# Redesigning a helical minibinder against a RelE/StbE toxin

The starting design was an 84-residue, three-helix minibinder set against a Verrucomicrobiota mRNA interferase, a type II toxin-antitoxin system toxin of the RelE/StbE family.

Target: MSQATEIYSREFDSVFLKLPPRIRELVEAKIRDLGSHLADFPHRRLKGRSEYRLRAGDYRIIYEFDRARNILYLIAIGHRREVYR

Starting binder: DYYREWLESLKNLVKIYKEILKQERENGDKDRAKKLASLLKLLIRWKNSMQKFVEAGEKGAGRKELESLKKEFLKDQKDFRAAQ

Backbone model:
Amino acid sequence: MSQATEIYSREFDSVFLKLPPRIRELVEAKIRDLGSHLADFPHRRLKGRSEYRLRAGDYRIIYEFDRARNILYLIAIGHRREVYR
Amino acid sequence: DYYREWLESLKNLVKIYKEILKQERENGDKDRAKKLASLLKLLIRWKNSMQKFVEAGEKGAGRKELESLKKEFLKDQKDFRAAQ
Repeated sequence: MSQATEIYSREFDSVFLKLPPRIRELVEAKIRDLGSHLADFPHRRLKGRSEYRLRAGDYRIIYEFDRARNILYLIAIGHRREVYR
Repeated sequence: DYYREWLESLKNLVKIYKEILKQERENGDKDRAKKLASLLKLLIRWKNSMQKFVEAGEKGAGRKELESLKKEFLKDQKDFRAAQ
């Protein structure tokens, strides 16, 4: 269907822009996949939180979304070995 | 053209479900993997019925055949979404 509107947090951008180009390309591809299927994507919610997670190689993308408005909020990105609560 | 694009999007979604199912199995989350596997079966059924509709339209199938095939893929869509 139509691609979701993507809104990036400052926290996400600060980490994303420092990633190696190959990793940035992978992350962008995963976000595009997610944003093109917002209604039917197999979202994985973080236990006890409102946010969701998406794996991109060794990295974890933290996001929320508004299905009705077709909006994807990119909240944070970090190496999967980092502890997110 | 609209339906061909939709079918290609569904094929992409099938690939995404397969990749994520593999990850959940590697993580040992058996309940989530079981849920995703059952959803993937329904998703593949929907993709297949939509493919039949798109291909029939491209071959110039008659209106009655196309209406029947469209009803079939819309039912499969409904079944997939209801299972989520």

The structures and changes in binding described here were all computed, not measured.

The binder's first helix did most of the touching. Its N12, L13, I16 and E19 faced a target helix carrying K30, D33 and H37, and its L13, I16, Y17 and I20 met the target loop at D40, F41 and P42. Farther along, the binder's E24, D29 and R32 gathered around the target's R44. From the third helix, F80 and R81 reached the target's D40.

## S9D+E19I+R81Y

S9D+E19I+R81Y was predicted to lower affinity sharply, with no reliable binding pose. S9 had only grazed the target's M1 and H37, but E19 and R81 had formed salt bridges with its K30 and D40. Losing both charge pairs may have been the cost, though no change was tested alone.

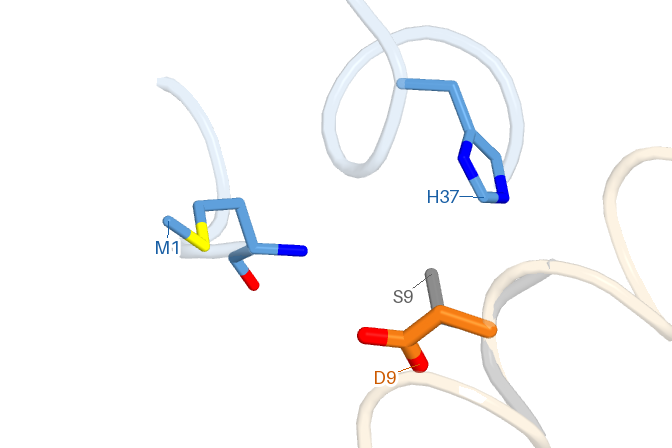
S9D laid onto the earlier pose beside M1 and H37, with the old side chain gray, the new one orange and target residues blue. Throughout, dashed lines are the polar contacts of just the one model drawn; the description keeps to bonds found in a majority of the models.

## Q23E

The Q23E mutant was predicted to bind far more weakly than the starting design. Q23, on the first helix, had just brushed the target's R55. An acid near arginine sounds reasonable, yet no dependable pose emerged, and the contacts did not explain why.

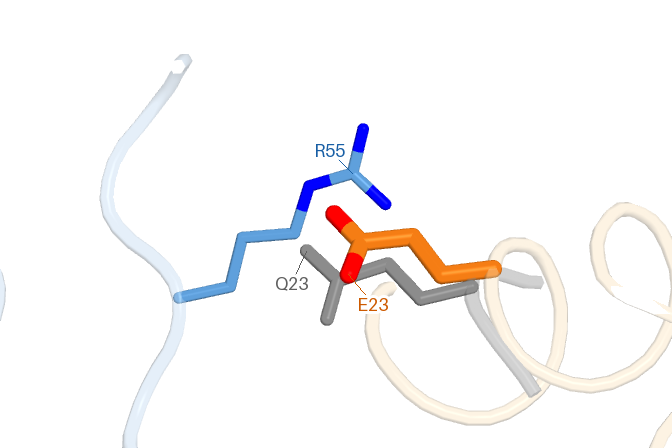
Q23E laid onto the earlier pose, with the target's R55.

## I20M+N27E+F80H

With I20M+N27E+F80H, predicted target engagement improved, making this the best design so far. M20 kept isoleucine's packing on the target's F41 and P42, and H80 still lay against its D40. Where N27 had hardly reached the target's R55, E27 packed against it and formed salt bridges with both R55 and R60.

The binder's L36 also gained contact with the target's P42, and its W46 and Q84 with D40. An acid facing two arginines is an appealing explanation, but the three changes share the credit.

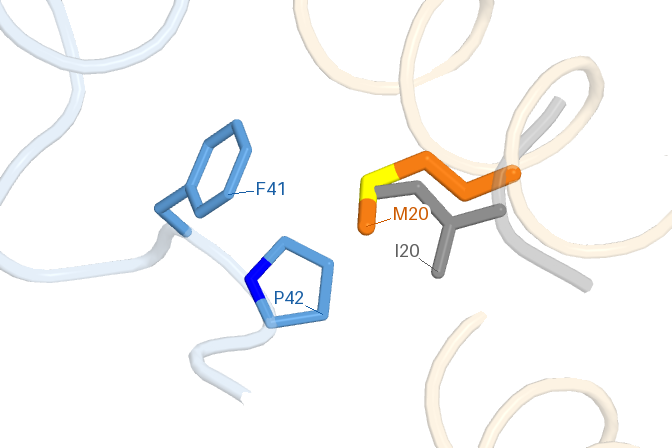
I20M with the target's F41 and P42.

## Y17F+Q23L+H80A

Y17F+Q23L+H80A appeared, in the model, to impair binding severely. F17 still touched the target's P42 but lacked the hydroxyl for tyrosine's hydrogen bond to the D40 backbone. The small A80 lost D40 too, as did the binder's W46, while L23 settled against the target's R55. A looser grip on the loop probably outweighed that addition.

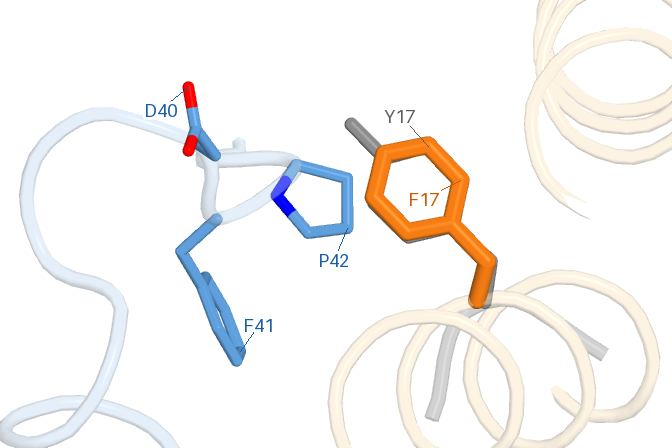
Y17F with the target's D40, F41 and P42.

## Y2D+L13V+Q23L

Y2D+L13V+Q23L was scored as strongly lowering predicted affinity and gave no trustworthy pose. Y2 had made no lasting contact and Q23 only faint ones, whereas L13 had packed against the target's H37 and D40. The shorter valine is therefore a natural suspect, though an unproven one.

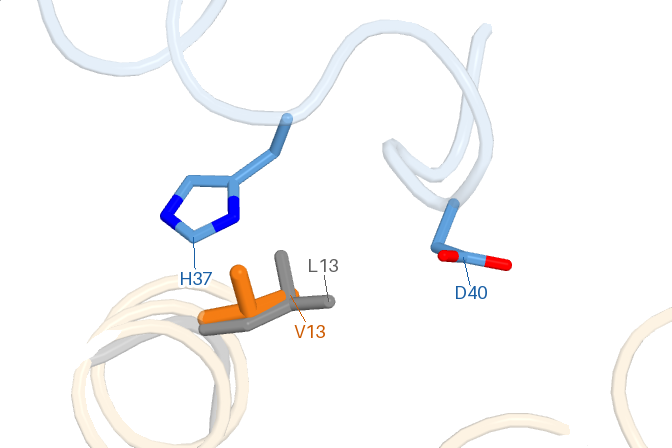
L13V laid onto the earlier pose, with the target's H37 and D40.

## D31E

The D31E mutant was about level with the best design so far in predicted binding, and was not kept. Neither acid made steady contact with the target from this spot on the second helix. The binder's I16 slipped off the target's F41 at no evident cost.

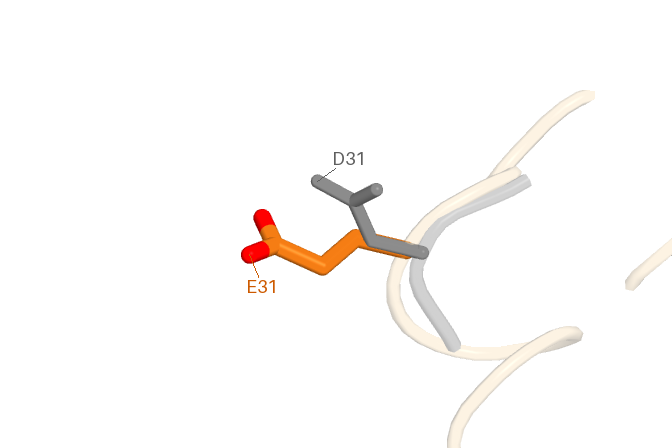
D31E, with no target residue close enough to draw.

## Q23E on the I20M+N27E+F80H design

Q23E improved predicted engagement this time and was carried forward. Glutamine had only skimmed the target's K30 and R55. Glutamate formed a salt bridge with K30, taking over from the binder's E19, which now sat near the like-charged D33 of the target.

The same change had fared very badly in the starting design. Perhaps the three intervening changes steadied the helix enough for E23 to find its partner, but the contacts alone did not settle this.

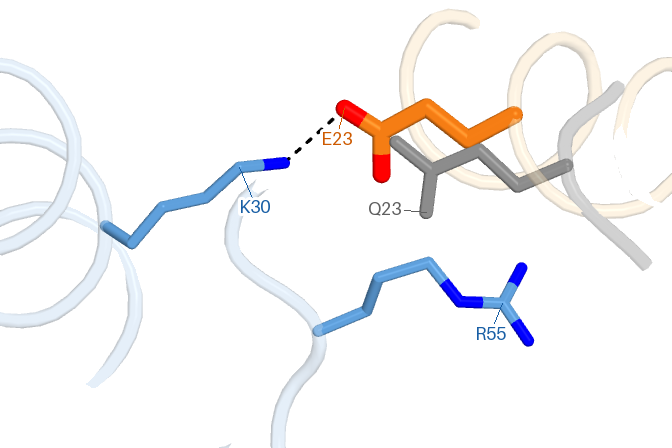
Q23E with the target's K30 and R55.

## M20P

M20P was predicted to impair binding heavily. Methionine had covered the target's F41 and P42, while proline reached only P42. The binder's L36 and E27 also lost their packing on the target's P42 and R55. Proline is short and cannot donate a helical backbone hydrogen bond, so it probably hurt both fit and helix, beyond what new salt bridges from E19 and E24 could repay.

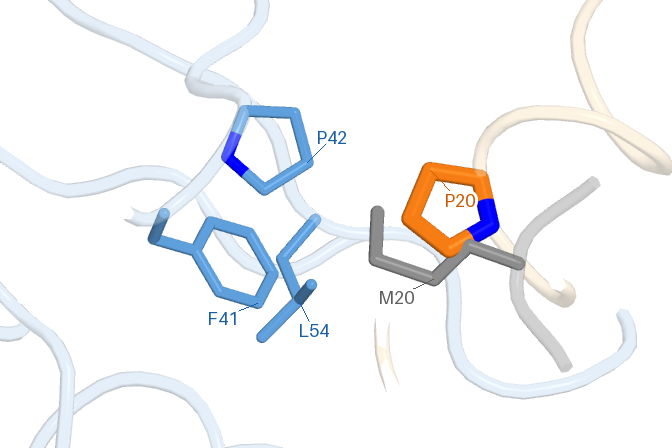
M20P with the target's F41, P42 and L54.

## L13Y+E27Y+Q84F

L13Y+E27Y+Q84F came out as far lower in predicted affinity, without a convincing pose. Aromatic rings replaced the leucine on the target's H37 and D40, the glutamate by then paired with its R80, and the terminal glutamine hydrogen-bonded to its D40 backbone. Crowding, lost polar contacts or both could have been responsible.

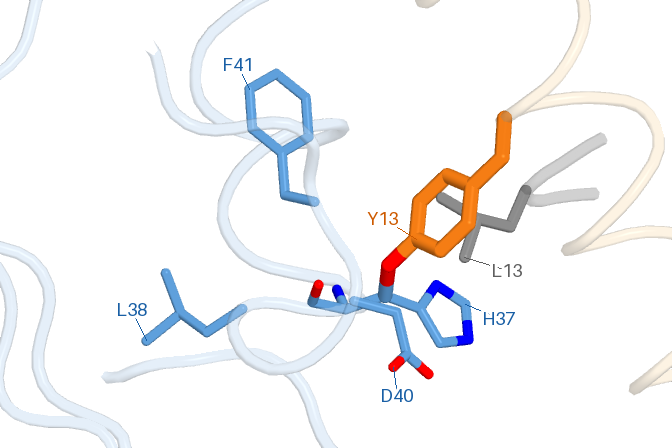
L13Y with the target's H37, L38, D40 and F41.

## N12Y+E24N+R32A

The N12Y+E24N+R32A mutant was predicted to bind about as well as the best design so far, which stayed in place. Y12 traded asparagine's hydrogen bond to the target's H37 for one to D33, and packed on both. N24 held the target's R44 by a hydrogen bond instead of a salt bridge.

A32 gave up arginine's packing on R44 and its hydrogen bond to the target's P42 backbone, but also removed a positive charge beside R44. Gains and losses may have cancelled.

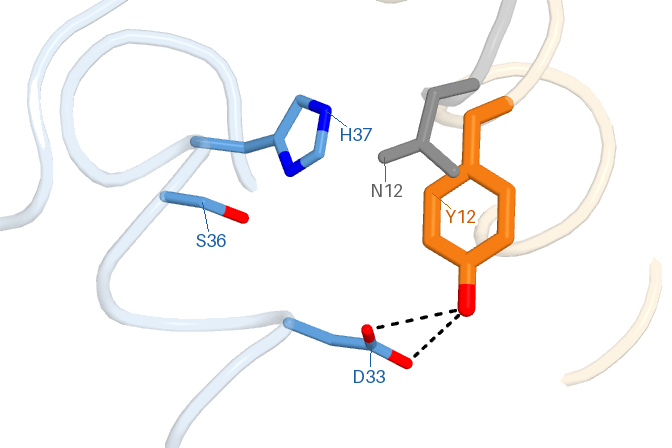
N12Y with the target's D33, S36 and H37.

## L13E

L13E reduced predicted engagement drastically, leaving no reliable pose. Leucine had rested on the target's H37 and D40. Glutamate would put a negative charge beside that aspartate and remove a hydrophobic contact. As a lone change, this was direct evidence that position 13 mattered to the prediction.

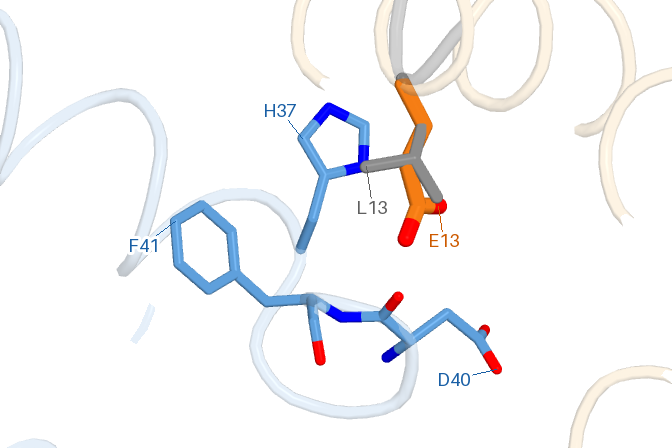
L13E laid onto the earlier pose, with the target's H37, D40 and F41.

## E24D+E27Q+R81Y

E24D+E27Q+R81Y appeared to damage predicted binding badly, and the binder took a different pose. The shorter D24 lost the salt bridge to the target's R44, and neutral Q27 lost both R55 and R80. Y81 packed on the target's F41 and P42 in place of arginine's pairing with D40. Giving up three charge pairs together plausibly unseated the binder.

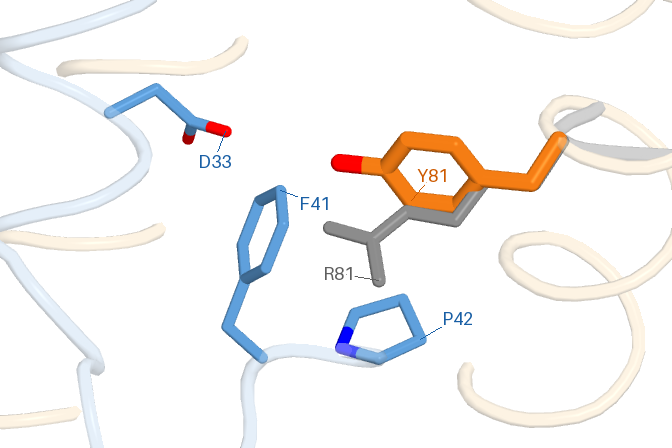
R81Y, with the old binder laid onto the new pose, beside the target's D33, F41 and P42.

## D29Y+H80R+Q84F

D29Y+H80R+Q84F was predicted to cut affinity steeply, and no pose could be trusted. D29, in the loop after the first helix, had paired with the target's R44, a salt bridge tyrosine cannot make. The other changes replaced a light touch on the target's D40 and a hydrogen bond to its backbone. Their separate effects remained unknown.

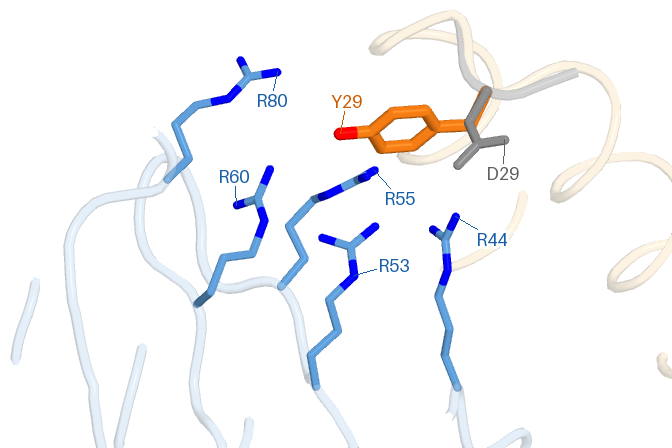
D29Y laid onto the earlier pose, with the target's R44, R53, R55, R60 and R80.

## L13F+M20E+R81S

The L13F+M20E+R81S mutant was a much weaker predicted binder than the best design so far, with no settled pose. It enlarged the residue on the target's H37 and D40, put a charge where methionine had covered F41 and P42, and removed a salt bridge to D40. All three could have disturbed the hold on that loop.

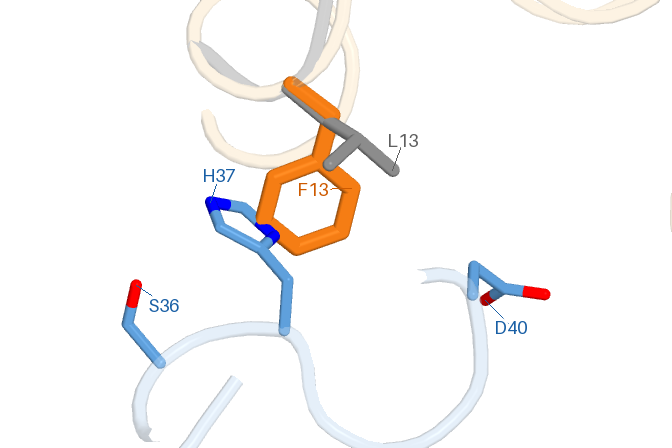
L13F laid onto the earlier pose, with the target's S36, H37 and D40.

## W6Y+Y17M+E23K

Under W6Y+Y17M+E23K, predicted engagement fell a long way and no credible pose remained. W6 had packed on the target's M1. Methionine could not supply Y17's hydrogen bond to the target's D40 backbone, and K23 reversed the charge facing its K30, probably turning attraction into repulsion.

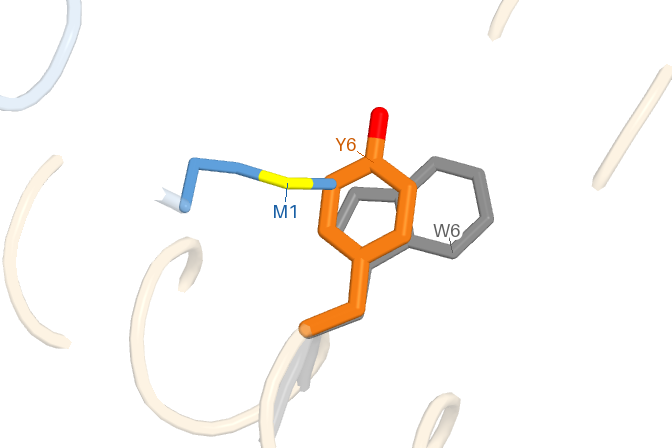
W6Y laid onto the earlier pose, with the target's M1.

## I16P

I16P appeared to impair predicted binding, though less than M20P had. Proline kept isoleucine's contact with the target's D33, but the surroundings shifted. The binder's N12 and Q84 lost hydrogen bonds to the target's H37 and D40, and E27 stopped packing on R55. Despite a few new contacts, strain in the first helix was a likely cause.

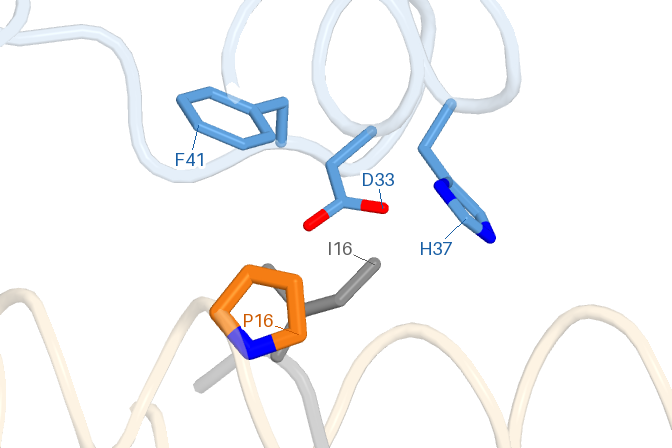
I16P with the target's D33, H37 and F41.

## L13T+E27W+R32Y

L13T+E27W+R32Y was rated as greatly lowering predicted affinity. The small, polar T13 scarcely reached the target's H37 and D40. W27 lay against its R55 and R80 but could form no salt bridge. Y32 kept both the hydrogen bond to the target's P42 backbone and the packing on R44, so the other two changes looked likelier causes.

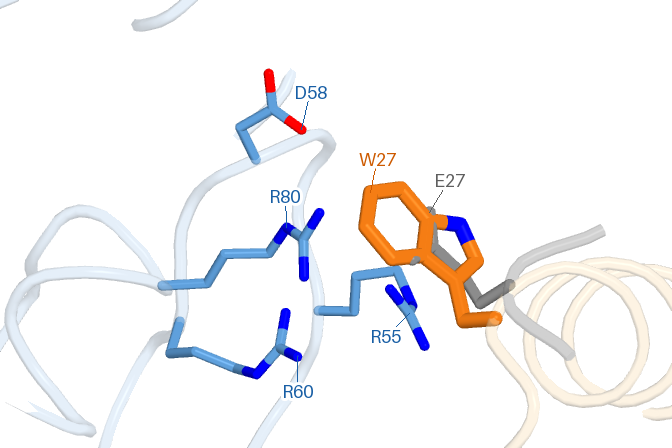
E27W with the target's R55, D58, R60 and R80.

## R32W

The R32W mutant was predicted to bind more strongly than the best design so far, and was kept. Arginine had hydrogen-bonded to the target's P42 backbone, but held a positive charge next to R44. Tryptophan gave up that bond and spread across P42, H43 and R44. The binder's E24 switched from the target's R44 to R53, which D29 also picked up.

Broader packing without the repulsion probably explains the gain. Alanine and tyrosine had also removed this charge without a net gain, but only alongside other changes.

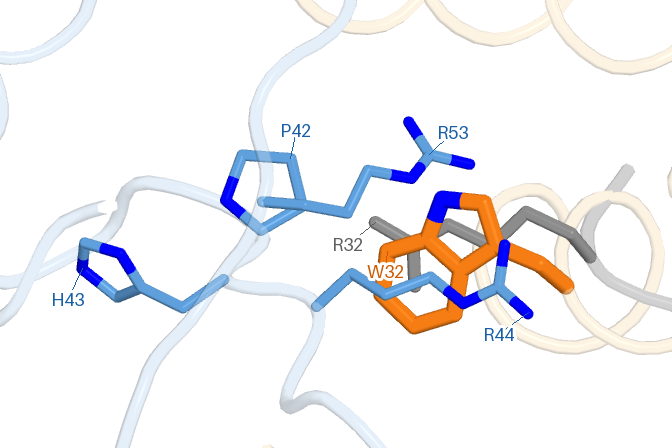
R32W with the target's P42, H43, R44 and R53.

## The design with I20M+Q23E+N27E+R32W+F80H

These five changes gave the best design overall, with a confidently modelled interface and far better predicted binding than the start.

Final binder: DYYREWLESLKNLVKIYKEMLKEEREEGDKDWAKKLASLLKLLIRWKNSMQKFVEAGEKGAGRKELESLKKEFLKDQKDHRAAQ

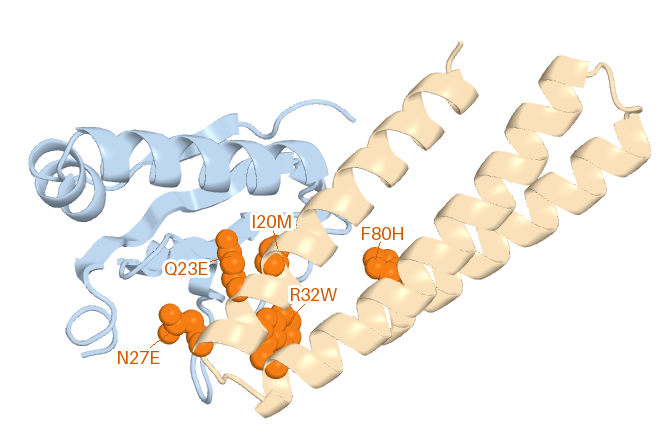
The final complex, with the target pale blue, the binder pale orange and side chains that differ from the start as orange spheres.

## What this target wants from a binder

The predictions favored close packing along the target's H37 and its D40 to R44 loop. On the binder, that meant leucine at 13, isoleucine at 16, methionine at 20 and a broad, uncharged tryptophan at 32. Every mutant that replaced L13 did much worse, although only glutamate was tried alone. Combined changes also suggested keeping Y17's hydrogen bond and R81's salt bridge to the target's D40.

Around that core, the predictions favored acids facing the target's positive charges. The binder's E23 paired with K30, a benefit that depended on the surrounding design. Its E24, E27 and D29 met the target's cluster of R44, R53, R55, R60 and R80, with E27 spanning three arginines.

They argued against proline in the first helix, an acid at position 13, and stripping several salt bridges at once. Mutants that swapped E27 or D29 for a neutral side chain also fared poorly, though always with other changes present.